# Tuning a helical minibinder against a bacterial PHP-domain protein

The target, a bacterial polymerase/histidinol phosphatase (PHP) N-terminal domain-containing protein, had this sequence: MIIDMHVHSDVSDDGMASVETYMKWLAKLRRHYRIDGVVFTEHRLFNHGADYEALAREYDILIFKGTEADTDCGHVLCYGMNDKIVREFDLKNVHLSGRELIQAMEETGGIGIPAHPGRRHIGLVEHLEKGYDIGKYLRAAEQLNGGSSRQENARAQQLVEERKLCGIGGSDAHFVSAVGKFMTEFKRPIRTMHDLVEQLYSGEYRPITLEEARITA

The starting binder, 69 residues long, had this sequence: QMTDSEILDAVRSKFNQFYDDGDVSAASRKRFLKILAVLKEQASPKIKKIISRVEEELNYDELAELYDQ

Computed backbone of the complex, before any changes:
Amino acid sequence: MIIDMHVHSDVSDDGMASVETYMKWLAKLRRHYRIDGVVFTEHRLFNHGADYEALAREYDILIFKGTEADTDCGHVLCYGMNDKIVREFDLKNVHLSGRELIQAMEETGGIGIPAHPGRRHIGLVEHLEKGYDIGKYLRAAEQLNGGSSRQENARAQQLVEERKLCGIGGSDAHFVSAVGKFMTEFKRPIRTMHDLVEQLYSGEYRPITLEEARITA
Amino acid sequence: QMTDSEILDAVRSKFNQFYDDGDVSAASRKRFLKILAVLKEQASPKIKKIISRVEEELNYDELAELYDQ
């Protein structure tokens, strides 16, 4: 299973493409690359009212919803968003506690994963160097981010290795041509968000490049 | 003149229409780039940066290959 874990649609204030436009692009991209799903991790909101099941069936691709939260320790990707998290955390508050968010995600059946941790200000590494206490619920980090430089991804990889985390890959796409630049390869089938979260705790995955997903005939 | 919100909405509308039409030929991309140049001149630095990323996408060499054009 190969999923782009980090995508922004026009629901995000800096996203360009609609979800449907992404699906049309992916239909063409998937002639050449193995891509089974995408997660729309919109900035500072959870798009609770959006229902992508019909599009997912039409294009035969998994479409998941998540959040990229702004926190006091950088951006955090949230998979398995639920009513308890939405009630307890004001996603519009760019200074909400990343430590508390990651803990609460795990306690409510989801997972919180630091996005692009090697980037200045919005990545976890800089905050850890300044003494931020992330606590004991850190399980994974975005090791390969499509919006990051090579050096920023190298800092992310160093964090993953030093703290013995699992690494995910995501494109951080804000327009269609960026989607799939980095993705995550899971060893077992995924059909639901619950399956995705279970796999994220299992550690049976790795970040991959788009070229690694190429279909060989 | 157009506000930042109006410029962003125009860019999004044209962007999604461009891919919905499915004509990614050099001529079609050139026409879209001309529209972006006009909008970019009116845009704030923030919106100019967004438009520049769209311009990069329209100059993406693999675009024509992906669409068999």

The site on the target comprised an acidic loop (D10, S12, D13, D14 and G15, leading into M16, A17 and S18), a helical stretch (T21, K24, W25, K28, L29, R31 and H32, followed by Y33) and a patch from H174 to S177. Binder helix 1 lay across all three, helix 3 met target M16, F175 and S177, and helix 4 rested near target W25. All structures and binding outcomes here came from computation, not measurement. Each design was built on the current lead, initially the starting binder, and compared with it.

## Helix 4 and the loop before it

The first design, D61L, was flagged for a possible loss of predicted affinity. Binder D61 had made no stable contact with the target, yet with leucine there the complex could not be modelled reliably. The contacts did not explain this, although aspartates often help shape turns and the starts of helices.

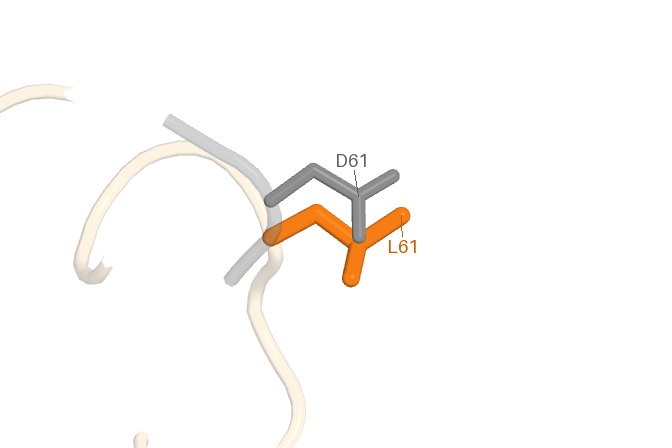
D61L is shown with no target residue near enough to draw; in the close-ups, the old side chain is gray, the new one orange and target residues blue. Each close-up shows one of several predicted models, with close polar atoms joined by dashes; the discussion ignores those that don't recur across predictions.

With L66K, recognition of the target was predicted to deteriorate. Binder L66, in helix 4, had nestled against target W25, K28 and L29, and the lysine variant found no convincing placement. A positive charge was probably ill-suited to a largely nonpolar patch that already included a lysine.

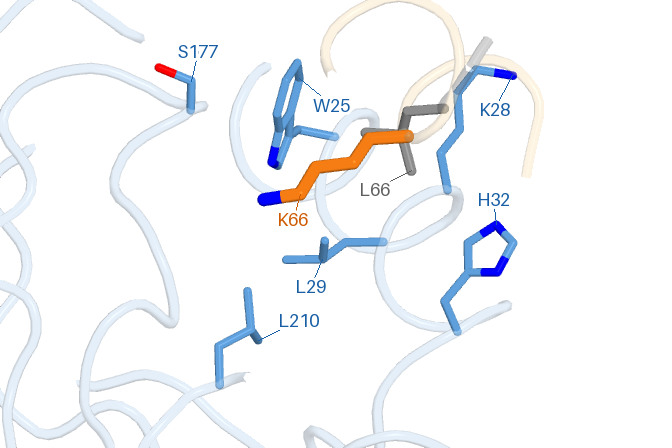
L66K, laid onto the earlier design's pose, is shown with target W25, K28, L29 and H32.

## Position 12 and the flanking helices

The R12K/Y67F variant's predicted affinity stayed about level with the current lead, so neither substitution was kept. Binder R12, in helix 1, had leaned on target D10 and M16 and hydrogen-bonded to the backbone of S12 and G15. Lysine still touched M16 and bonded to the target backbone at D10, S12, D13 and G15. In helix 4, F67 lay against target W25 and K28 just as tyrosine had. The pairing left their separate effects unresolved.

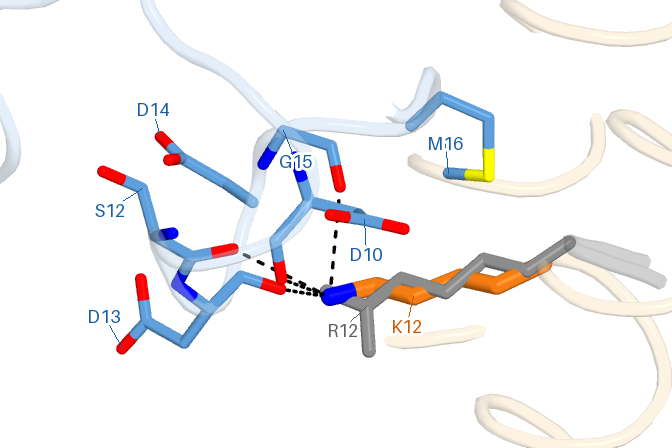
R12K is shown with target D10, S12, D13, G15 and M16.

Predicted binding under R12I and R53I together was severely impaired. Binder R12 had bonded to the acidic loop, and R53, in helix 3, had rested on target F175. With both replaced, no dependable binding arrangement emerged. Isoleucine is short, branched and unable to form side-chain hydrogen bonds, but the loss could not be assigned to either position alone.

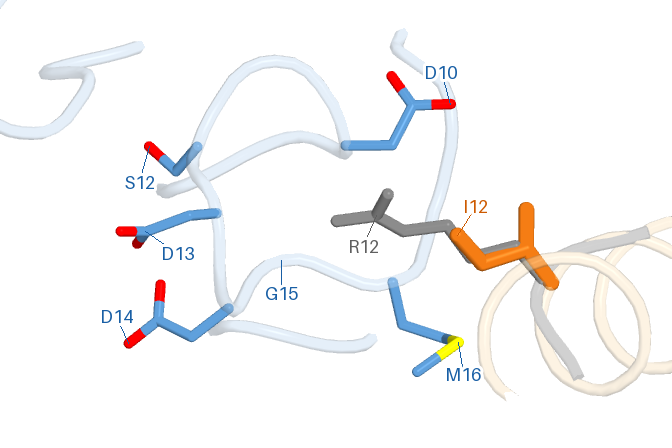
R12I, laid onto the earlier design's pose, is shown with the target loop from D10 to M16.

L63Y drew a flag for a possible drop in predicted affinity. Binder L63, in helix 4, had touched target W25, whereas the tyrosine variant could not be positioned with confidence. The larger, more rigid ring may have fitted poorly beside the tryptophan.

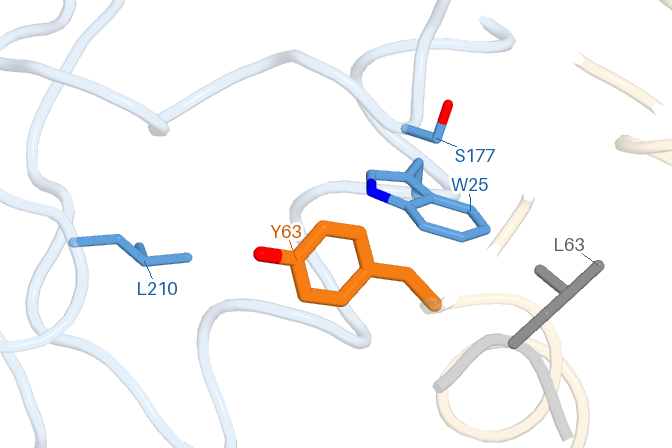
L63Y is shown with target W25, S177 and L210.

When E57Y and Y67V were made together, modelled recognition worsened. Binder E57, in helix 3, had hydrogen-bonded to both the side chain and backbone of target S177, while Y67 had covered W25 and K28. The variant's placement was uncertain. Losing the carboxylate, shrinking the aromatic side chain, or both could have been responsible.

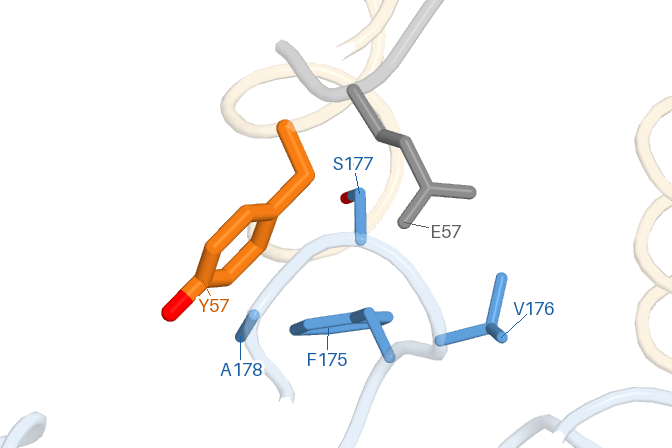
E57Y is shown with target F175, V176, S177 and A178.

The R12S variant's predicted affinity sank far below the current lead. Here the binder arginine was changed alone, and no reliable complex resulted. Serine can form hydrogen bonds, but it is uncharged and was probably too short to reach the target loop's backbone or lie along M16.

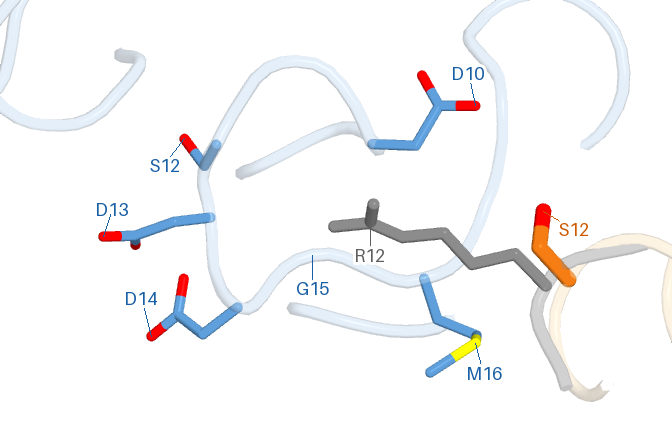
R12S, laid onto the earlier design's pose, is shown with the target loop from D10 to M16.

Under R12K alone, predicted binding improved, and this design became the current lead. Where arginine had bonded to the backbone of target S12 and G15, lysine bonded to that of D10, S12 and D13 while staying against M16. Its compact ammonium group may have suited the loop's carbonyls better than a broad guanidinium group. The backbone of binder Q69 also gained a hydrogen bond to target H32, although packing by binder V11, E57 and L63 diminished. The earlier tie suggested that Y67F had offset this benefit.

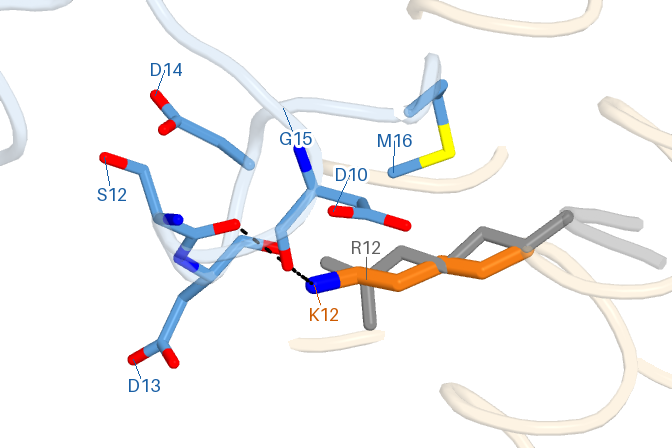
R12K is shown with target D10, S12, D13, G15 and M16.

K12R with R53A was flagged as a possible loss in computed affinity. The restored binder arginine bonded to the backbone of target S12, D13 and G15. A53 still touched target F175 but could not keep the salt bridge that R53 made with target D14 in the current lead. Since the reversion alone undid the preceding gain, the cost of R53A remained unknown.

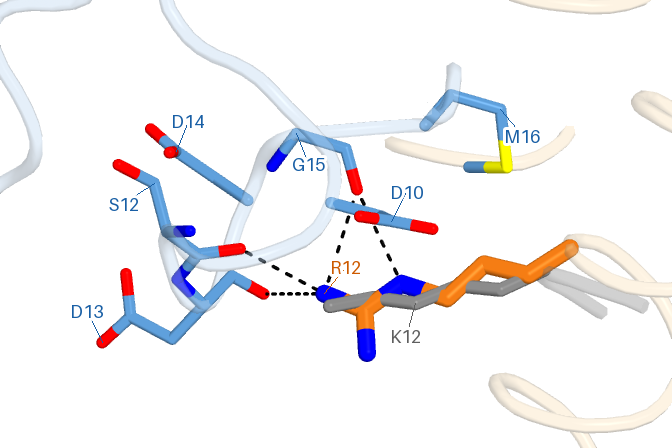
K12R is shown with target D10, S12, D13, G15 and M16.

## The C terminus and the central interface

With Q69E, recognition was expected to decline. The binder's terminal glutamine had used its backbone to hydrogen-bond to target R31 and H32, and glutamate kept only the bond to R31. Despite the basic residues nearby, the new charge formed no salt bridge, and contacts gained by binder E57, L63 and L66 did not compensate.

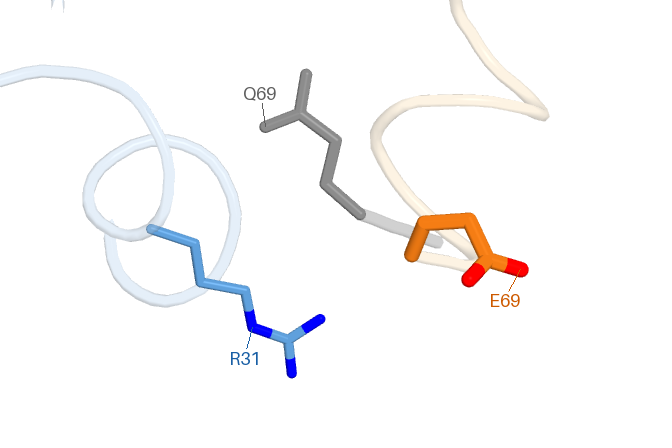
Q69E is shown with target R31, with the old binder laid onto the new pose.

The F15Y/L33I variant's predicted affinity rose far above the current lead, which it replaced. Binder F15, in helix 1, had lain against target M16, A17 and F175. Tyrosine kept M16 and A17 and added a hydrogen bond to the backbone of target V176. Binder E57 also gained bonds to the backbone of target V176 and S177, and binder I50 met target M16. Binder position 33, in helix 2, had no persistent target contact before or after. The tyrosine hydroxyl was thus the more evident explanation, but an indirect contribution from L33I could not be excluded.

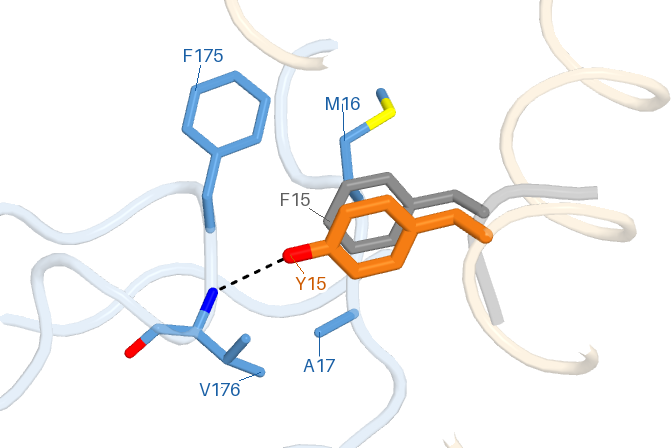
F15Y is shown with target M16, A17, F175 and V176.

Modelled binding under L63H was impaired. Binder L63 had contacted target W25, but histidine sat against S177 instead. Binder Y19 and I50 lost contact with target T21 and M16, respectively, even as salt bridges formed to target D13 and D14. Together with L63Y, this suggested that polar aromatic rings suited the position less well than leucine.

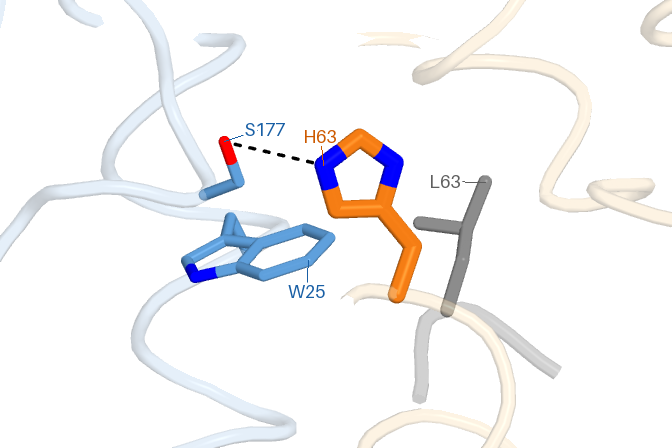
L63H is shown with target W25 and S177.

Y19V was flagged for a possible gain in predicted affinity and became the current lead. Binder Y19, in helix 1, had spanned target T21, W25 and V176, whereas valine touched only T21 and V176. Binder L8 and K12 gained packing on target D13 and D10, respectively, and binder K46 formed a salt bridge with D13, while E57 lost its bonds to the target backbone. The smaller side chain may have let the binder settle more favorably against the acidic loop.

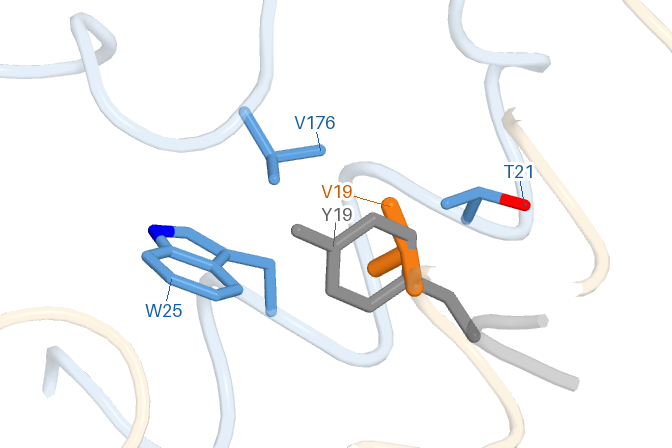
Y19V is shown with target T21, W25 and V176.

## Around target W25 and H32

With Y67F, recognition was predicted to continue essentially unaltered, and the current lead was retained. Either ring at binder position 67 rested on target W25, so the hydroxyl appeared dispensable in this background.

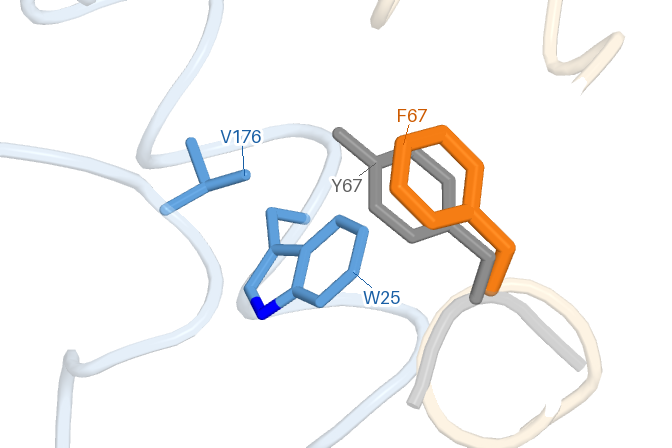
Y67F is shown with target W25 and V176.

Built on this lead, the Q69E variant fell below it in predicted affinity. Binder Q69 had only grazed target K28, L29 and R31 to Y33, whereas E69 made a backbone hydrogen bond to H32. The contacts did not account for the decline, but glutamate had now fared worse in both backgrounds.

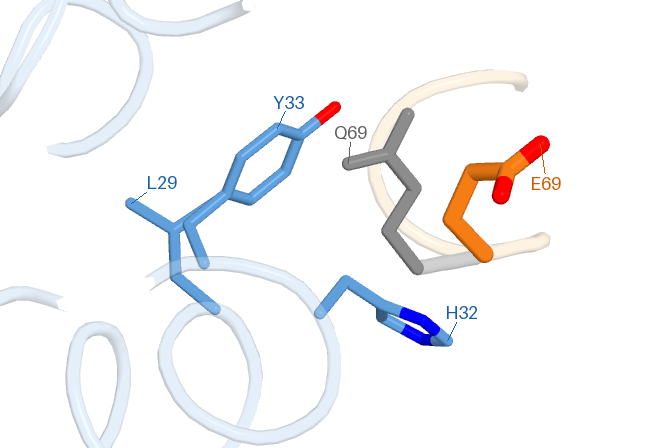
Q69E is shown with target L29, H32 and Y33.

Under D61L, predicted binding was impaired relative to the current lead. Binder D61 had no lasting target contact, while leucine reached target W25. Binder Y67 lost its hold on that tryptophan, although binder D20 and Y60 gained contacts with target T21 and S177, respectively. Both leucine designs were consistent with the aspartate helping to set the loop that positions helix 4.

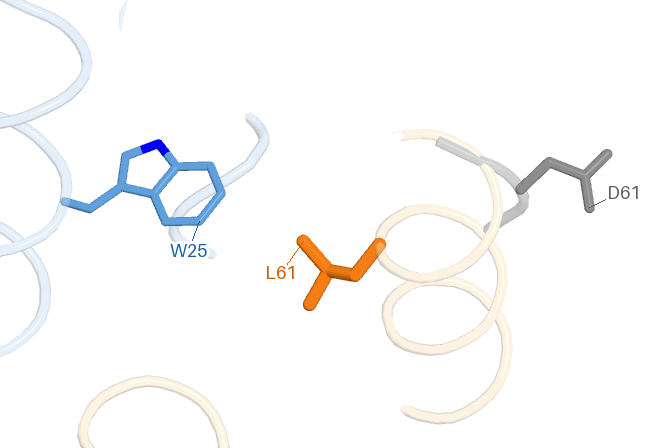
D61L is shown with target W25, with the old binder laid onto the new pose.

## The assembled interface

The best design overall carried R12K, F15Y, Y19V and L33I. Its interface was modelled with confidence, and its predicted binding far exceeded that of the starting binder. Its sequence was: QMTDSEILDAVKSKYNQFVDDGDVSAASRKRFIKILAVLKEQASPKIKKIISRVEEELNYDELAELYDQ

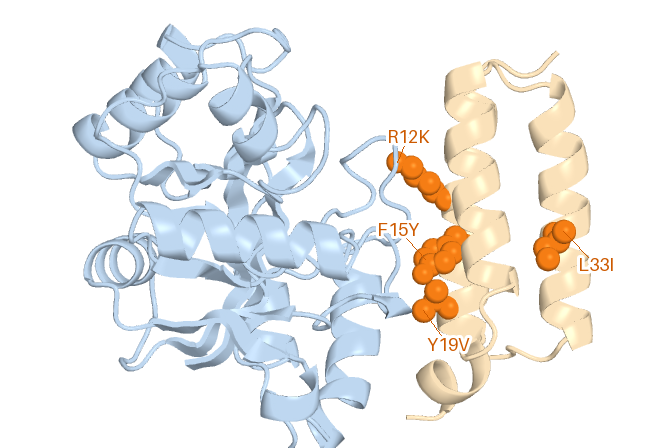
The whole final complex is shown with the target pale blue, the binder pale orange and side chains that differ from the start as orange spheres.

## What the target wants

The predictions favored a long, positively charged side chain at binder position 12, lysine over arginine, bonding to the backbone of the target's acidic loop. At position 15 they favored tyrosine, tested only alongside L33I, lying against target M16, A17 and F175 and bonding to the V176 backbone. At position 19, a small hydrophobic valine beside target T21 and V176 outperformed tyrosine.

Polar contacts surrounded this core, though none was tested in isolation. Binder N16 bonded to target M16, S18 and T21, and binder E57 to target S177. Binder D20, K46 and R53 formed salt bridges with target K24, D13 and D14, respectively. In helix 4, the models favored leucine at positions 63 and 66 and accepted tyrosine or phenylalanine at 67, with residues 66 and 67 covering target W25.

The predictions disfavored short, uncharged residues at binder position 12, leucine at 61, polar rings at 63, lysine at 66 and glutamate at 69. A new contact did not by itself mean better predicted binding, so each substitution was best judged by its effect on the whole interface.